Side-chain substitutions in a nanobody against an AbiEii/AbiGii family toxin

We begin with a 121-residue nanobody that sits against helices and loops near the C-terminus of its target, a bacterial nucleotidyl transferase of the AbiEii/AbiGii toxin family.

The target sequence: MVKGLDIFYEYFSEYSDQYVLIGGSACDLSFSDHDENFRATKDLDMVLIVEAQTKEFAQRFWEFIRKGKYRNRARSNGKPQFYRFDKPEEIGFPEMIELFSRSKWEMPSETVLTPIHIDDSVSSLSAILLDDAYYELLLKERDLIKGISVLKPSALIAFKVKAWLDLQQKQAQGIHVDSRDIKKHRNDILRIASLMPLAPCNLPGKIRNDMENFLQKLKITKEELNNLHLEVIQEDDVIKLLKGTFGL

The starting design: DVQLVESGGGLVQPGGSLRLSCAASGFTSSIYYMGWFRQAPGKEREFIGSIHIQGGLTFYAVSEKGRFTISRDNSKNTLYLQMNSLRPEDTAVYYCAAGRGLVPTPGYPYWGQGTLVTVSS

Numbering runs sequentially along each chain and follows no antibody scheme. In the binder's CDR3, L102 and V103 form backbone hydrogen bonds with target S194 and lean on target I233, while R100 reaches target F31, D33 and P197. In CDR2, F59 lies against target D237, K240 and L241, and both L57 and T58 meet that same lysine. Binder Y32 rests on target P197, and framework V62 on target Q234. All structures and binding changes here are computed, and none has been measured.

1. One would expect the G101A variant to bind the target more tightly than the starting design. In CDR3, glycine only grazes target S194, L195 and M196, whereas alanine settles against the last two. Elsewhere, binder Y32 gains contact with target L198, and binder Y60 a backbone hydrogen bond to target Q234. A side chain here may fill a small gap or steady the loop, and we carry this one forward.

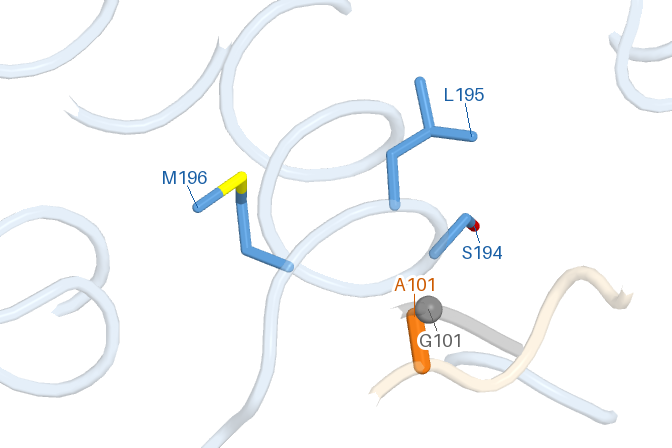
G101A beside target S194, L195 and M196, with the old residue in gray, the new one in orange and target residues in blue. Each close-up shows one of several predicted models, with close polar atoms joined by dashes; the text counts only contacts that most of the models share.

2. The predicted outcome of P104Q is a large loss of binding. The CDR3 proline rests on target V232; glutamine instead touches target L195 and hydrogen-bonds to the backbone of H229. Binder R100 gains polar contacts, but binder Y60 loses its hydrogen bond, and A101 and L102 lose some packing. The rigid ring probably helps shape the loop, so P104 stays.

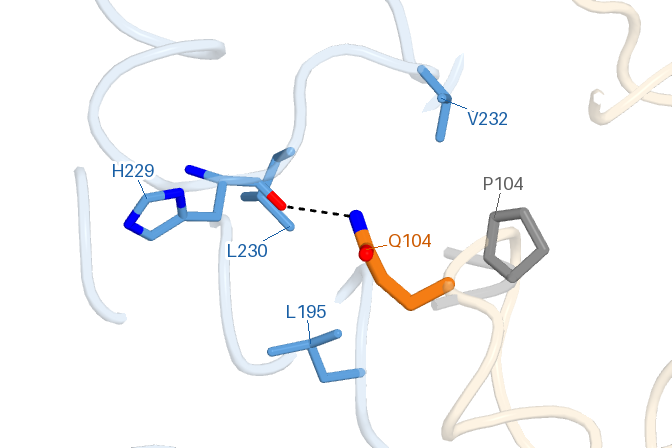
P104Q near target L195, H229 and V232, with the earlier binder laid onto the new pose.

3. A101S probably makes no real difference to binding. Serine keeps the contact with target L195 and gives up M196, suggesting that a small polar side chain serves about as well as a methyl group. The best design so far keeps alanine.

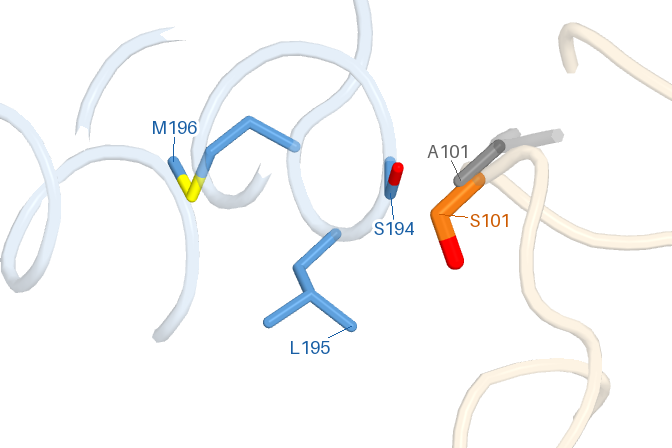
A101S beside target S194, L195 and M196.

4. For L102Q, the prediction is a severe setback. Besides its backbone bond to target S194, leucine fits against target I233, D237 and L241. The variant cannot be placed reliably, so its contacts are unknown, but a polar amide plausibly suits this largely hydrophobic patch poorly. We keep L102.

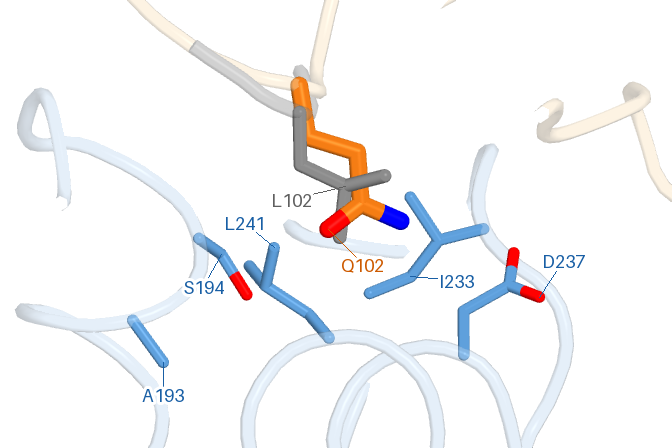
L102Q with target S194, I233, D237 and L241.

5. Introduced into the binder, Q54E+A101S gives a predicted affinity that is essentially conserved. In CDR2, Q54 touches target P200, while glutamate finds no lasting partner. Serine again holds target L195 without M196. Neither lost contact seems crucial, and the pair is not carried forward.

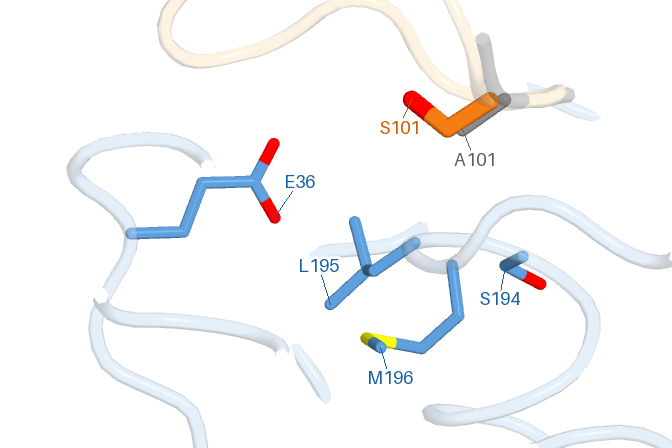
A101S, one substitution of this pair, with target E36, S194, L195 and M196.

6. Next is F59H, and its computed consequence for complex formation is a large loss. Phenylalanine spans target D237, K240 and L241, whereas histidine yields no dependable binding arrangement. A smaller, more polar ring may be a poor cover for the leucine and the lysine's hydrocarbon stem. F59 stays.

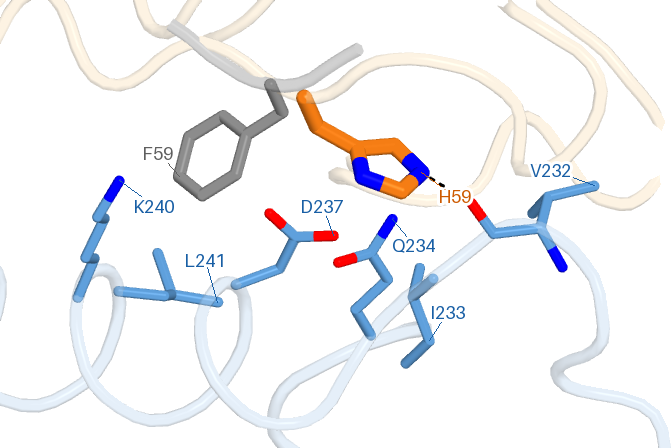
F59H with target D237, K240, L241 and their neighbors.

7. We would expect H52N+A101S to bind more tightly than the best design so far. In CDR2, histidine skims target L198 and L241, and asparagine skims only L241. Serine this time retains both target L195 and M196, and binder V62 gains a backbone hydrogen bond with target V232. Since A101S alone is neutral, H52N likely makes the difference, although its own contacts do not explain how. Both substitutions go forward.

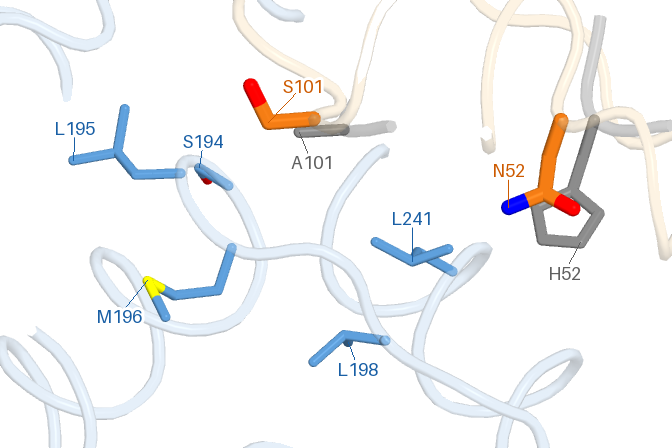
H52N+A101S with target S194, L195, M196, L198 and L241.

8. The modelled outcome of L57F is a steep loss of binding. Leucine lies against target K240, and phenylalanine keeps that contact while adding G244. The contacts do not explain the loss; perhaps the bulkier ring fits awkwardly against the helix. We keep L57.

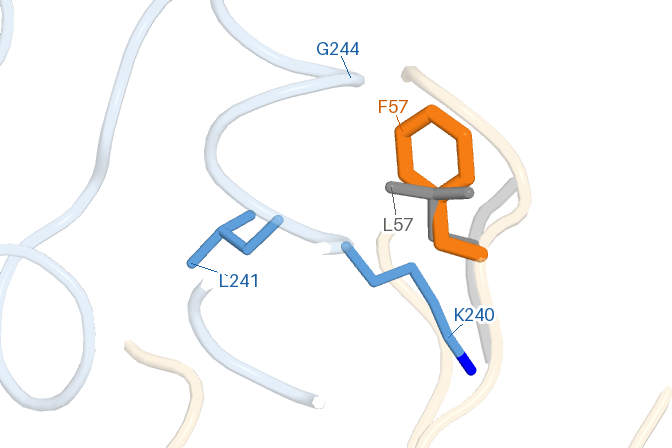
L57F beside target K240, L241 and G244.

9. Y33D+R100E probably impairs binding badly. Beforehand, Y33 in CDR1 brushes target L241 and binder R100 rests on target P197; afterward, no trustworthy pose emerges. Removing the aromatic ring could be responsible, as could adding negative charge near the target's acidic residues, but this step cannot separate the two substitutions. Neither is kept.

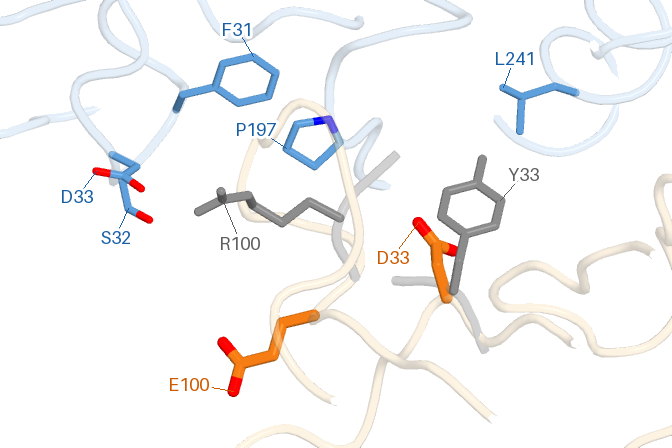
Y33D+R100E laid onto the earlier design's pose, with target F31, D33, P197 and L241.

10. For Y33K+F59V, the computed verdict is a major setback. The binder gives up both the ring that brushes target L241 and the ring that covers target D237, K240 and L241, and its placement becomes uncertain. Each position has now figured in two large losses, though Y33 has not been changed alone. Both aromatics stay.

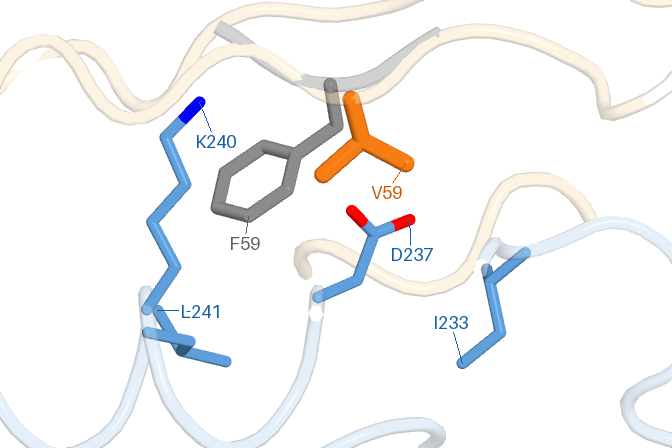
F59V, with the variant laid onto the earlier design's pose, near target I233, D237, K240 and L241.

11. Introduced into CDR2, G55L gives an improved predicted affinity. Glycine has no stable contact, while leucine reaches target G244, and binder Q54 lets go of target P200. A glycine in a helix leaves the target's backbone exposed, and leucine plausibly covers that shallow spot. L55 joins the best design so far.

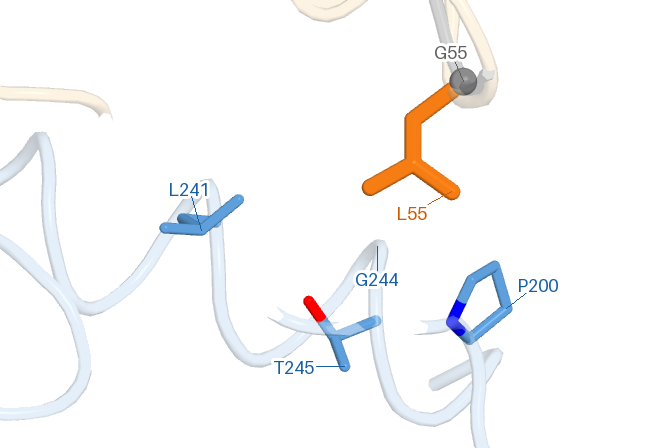
G55L with target P200, L241, G244 and T245.

12. Now take T58F+V103L, whose modelled effect on complex formation is negligible. Binder position 58 keeps its backbone bond to target K240, and position 103 its bond to target S194, which may explain the tolerance. Leucine trades packing on target S194 and V232 for L230. Binder L55, L102 and P104 gain contacts, while V62 loses its hydrogen bond. The pair is set aside.

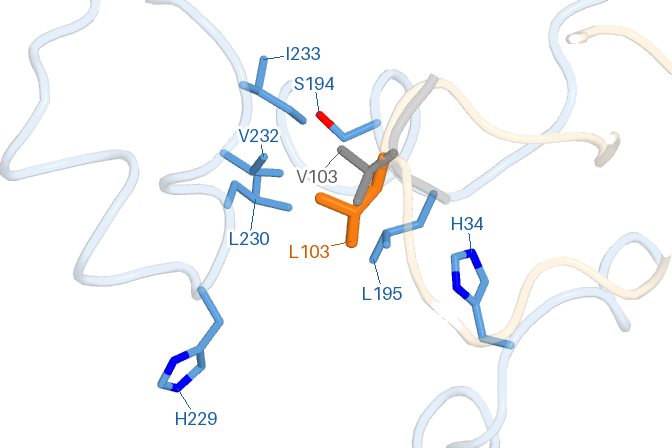
V103L among target S194, L195, L230, V232 and I233.

13. One would expect R100L+T105Y to bind about as tightly as the best design so far. In CDR3, position 100 moves from target P197 to H34, and position 105 loses its faint touch on target L195. Arginine's charge therefore appears dispensable, and tyrosine finds nothing steady to hold. We take neither forward.

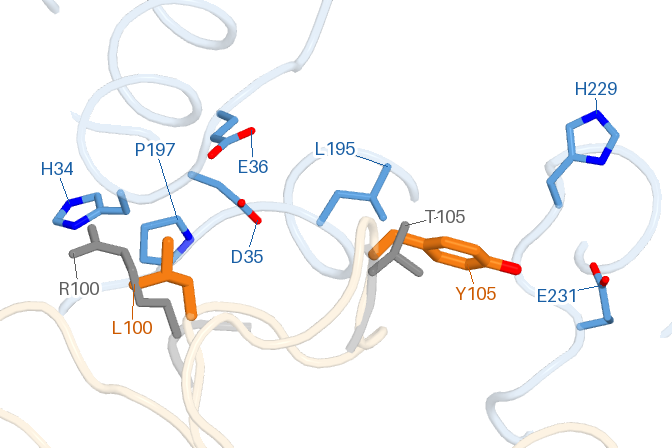
R100L+T105Y near target H34, L195 and P197.

14. The predicted outcome of T58E+R100S is no real change in binding. Glutamate preserves the backbone bond to target K240, and serine still meets target P197 as arginine does. A main-chain bond can survive very different side chains, which would fit both replacements at binder position 58. The design stays as it is.

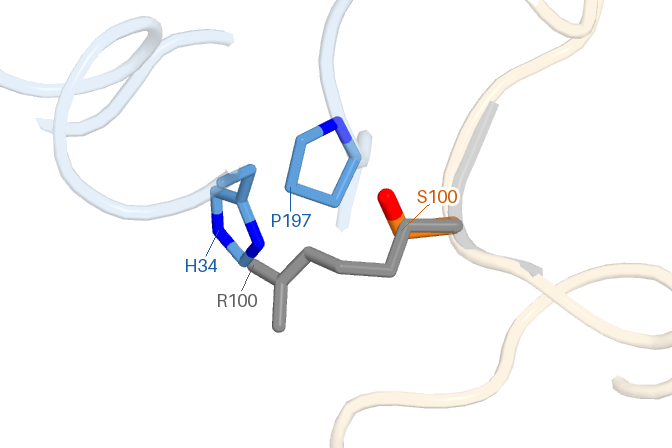
R100S beside target H34 and P197.

15. V103A+P106G probably leaves binding much the same. Alanine keeps the backbone bond and contact with target S194 but loses L195, V232 and I233, and glycine only grazes target E36, where proline sits snugly. New contacts from binder L102 to target D237 and binder P104 to target V232 may compensate. Neither substitution is retained.

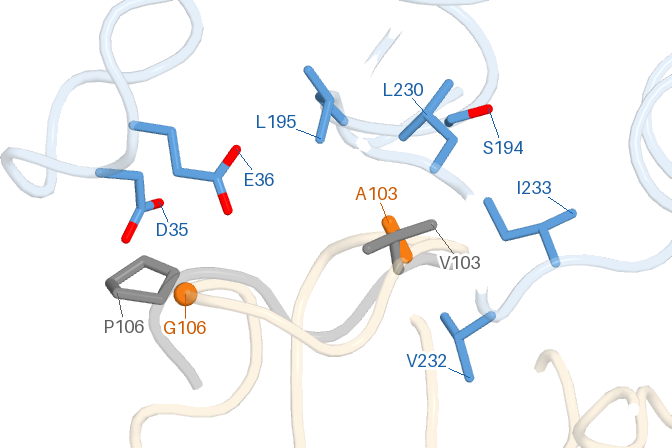
V103A+P106G with target E36, S194, L195, V232 and I233.

16. For S101V, the prediction is a neutral change. Serine touches target L195, and valine extends to M196 and P197 as well. However, binder F47 loses its contact and V62 its hydrogen bond with target V232, and binder V103 leaves target I233, possibly cancelling the local gain. S101 stays.

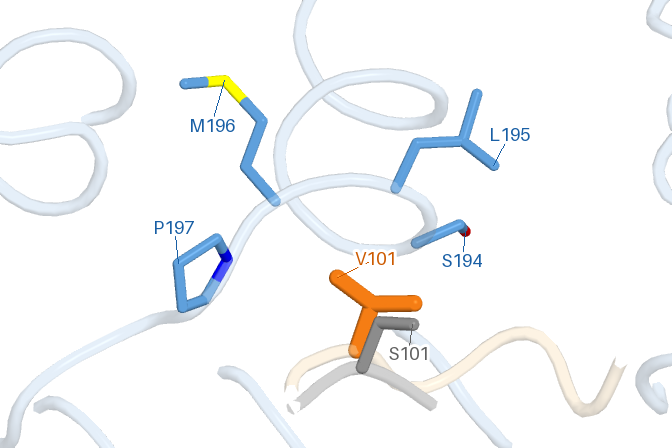
S101V beside target S194, L195, M196 and P197.

The best design overall is the one from step 11. It differs from the start by H52N+G55L+G101S and is predicted to bind far better, with a confidently modelled interface.

Its sequence: DVQLVESGGGLVQPGGSLRLSCAASGFTSSIYYMGWFRQAPGKEREFIGSINIQLGLTFYAVSEKGRFTISRDNSKNTLYLQMNSLRPEDTAVYYCAAGRSLVPTPGYPYWGQGTLVTVSS

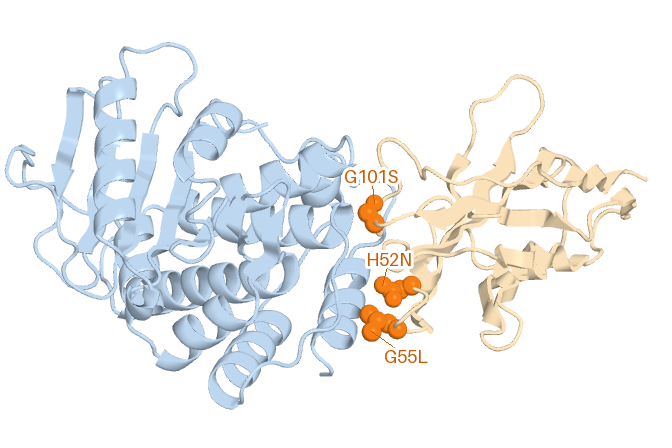
The whole final complex, with the target in pale blue, the binder in pale orange and the side chains of H52N+G55L+G101S as orange spheres.

So what does this target want from a binder? The predictions favor hydrophobic side chains along the target helix from D237 to G244: phenylalanine at binder position 59 and leucines at 55, 57 and 102. They also favor a CDR3 that bonds to target S194 through the backbone of positions 102 and 103, with proline at 104 and alanine, serine or valine at 101. Asparagine appears preferable to histidine at 52, at least alongside S101. Binder positions 58, 100 and 103 accept varied side chains in the combinations tried.

The changes to avoid, on these predictions, are polar replacements for binder F59 or L102, glutamine at 104 and phenylalanine at 57. A charge in place of binder Y33 is also suspect, although that evidence comes only from paired substitutions.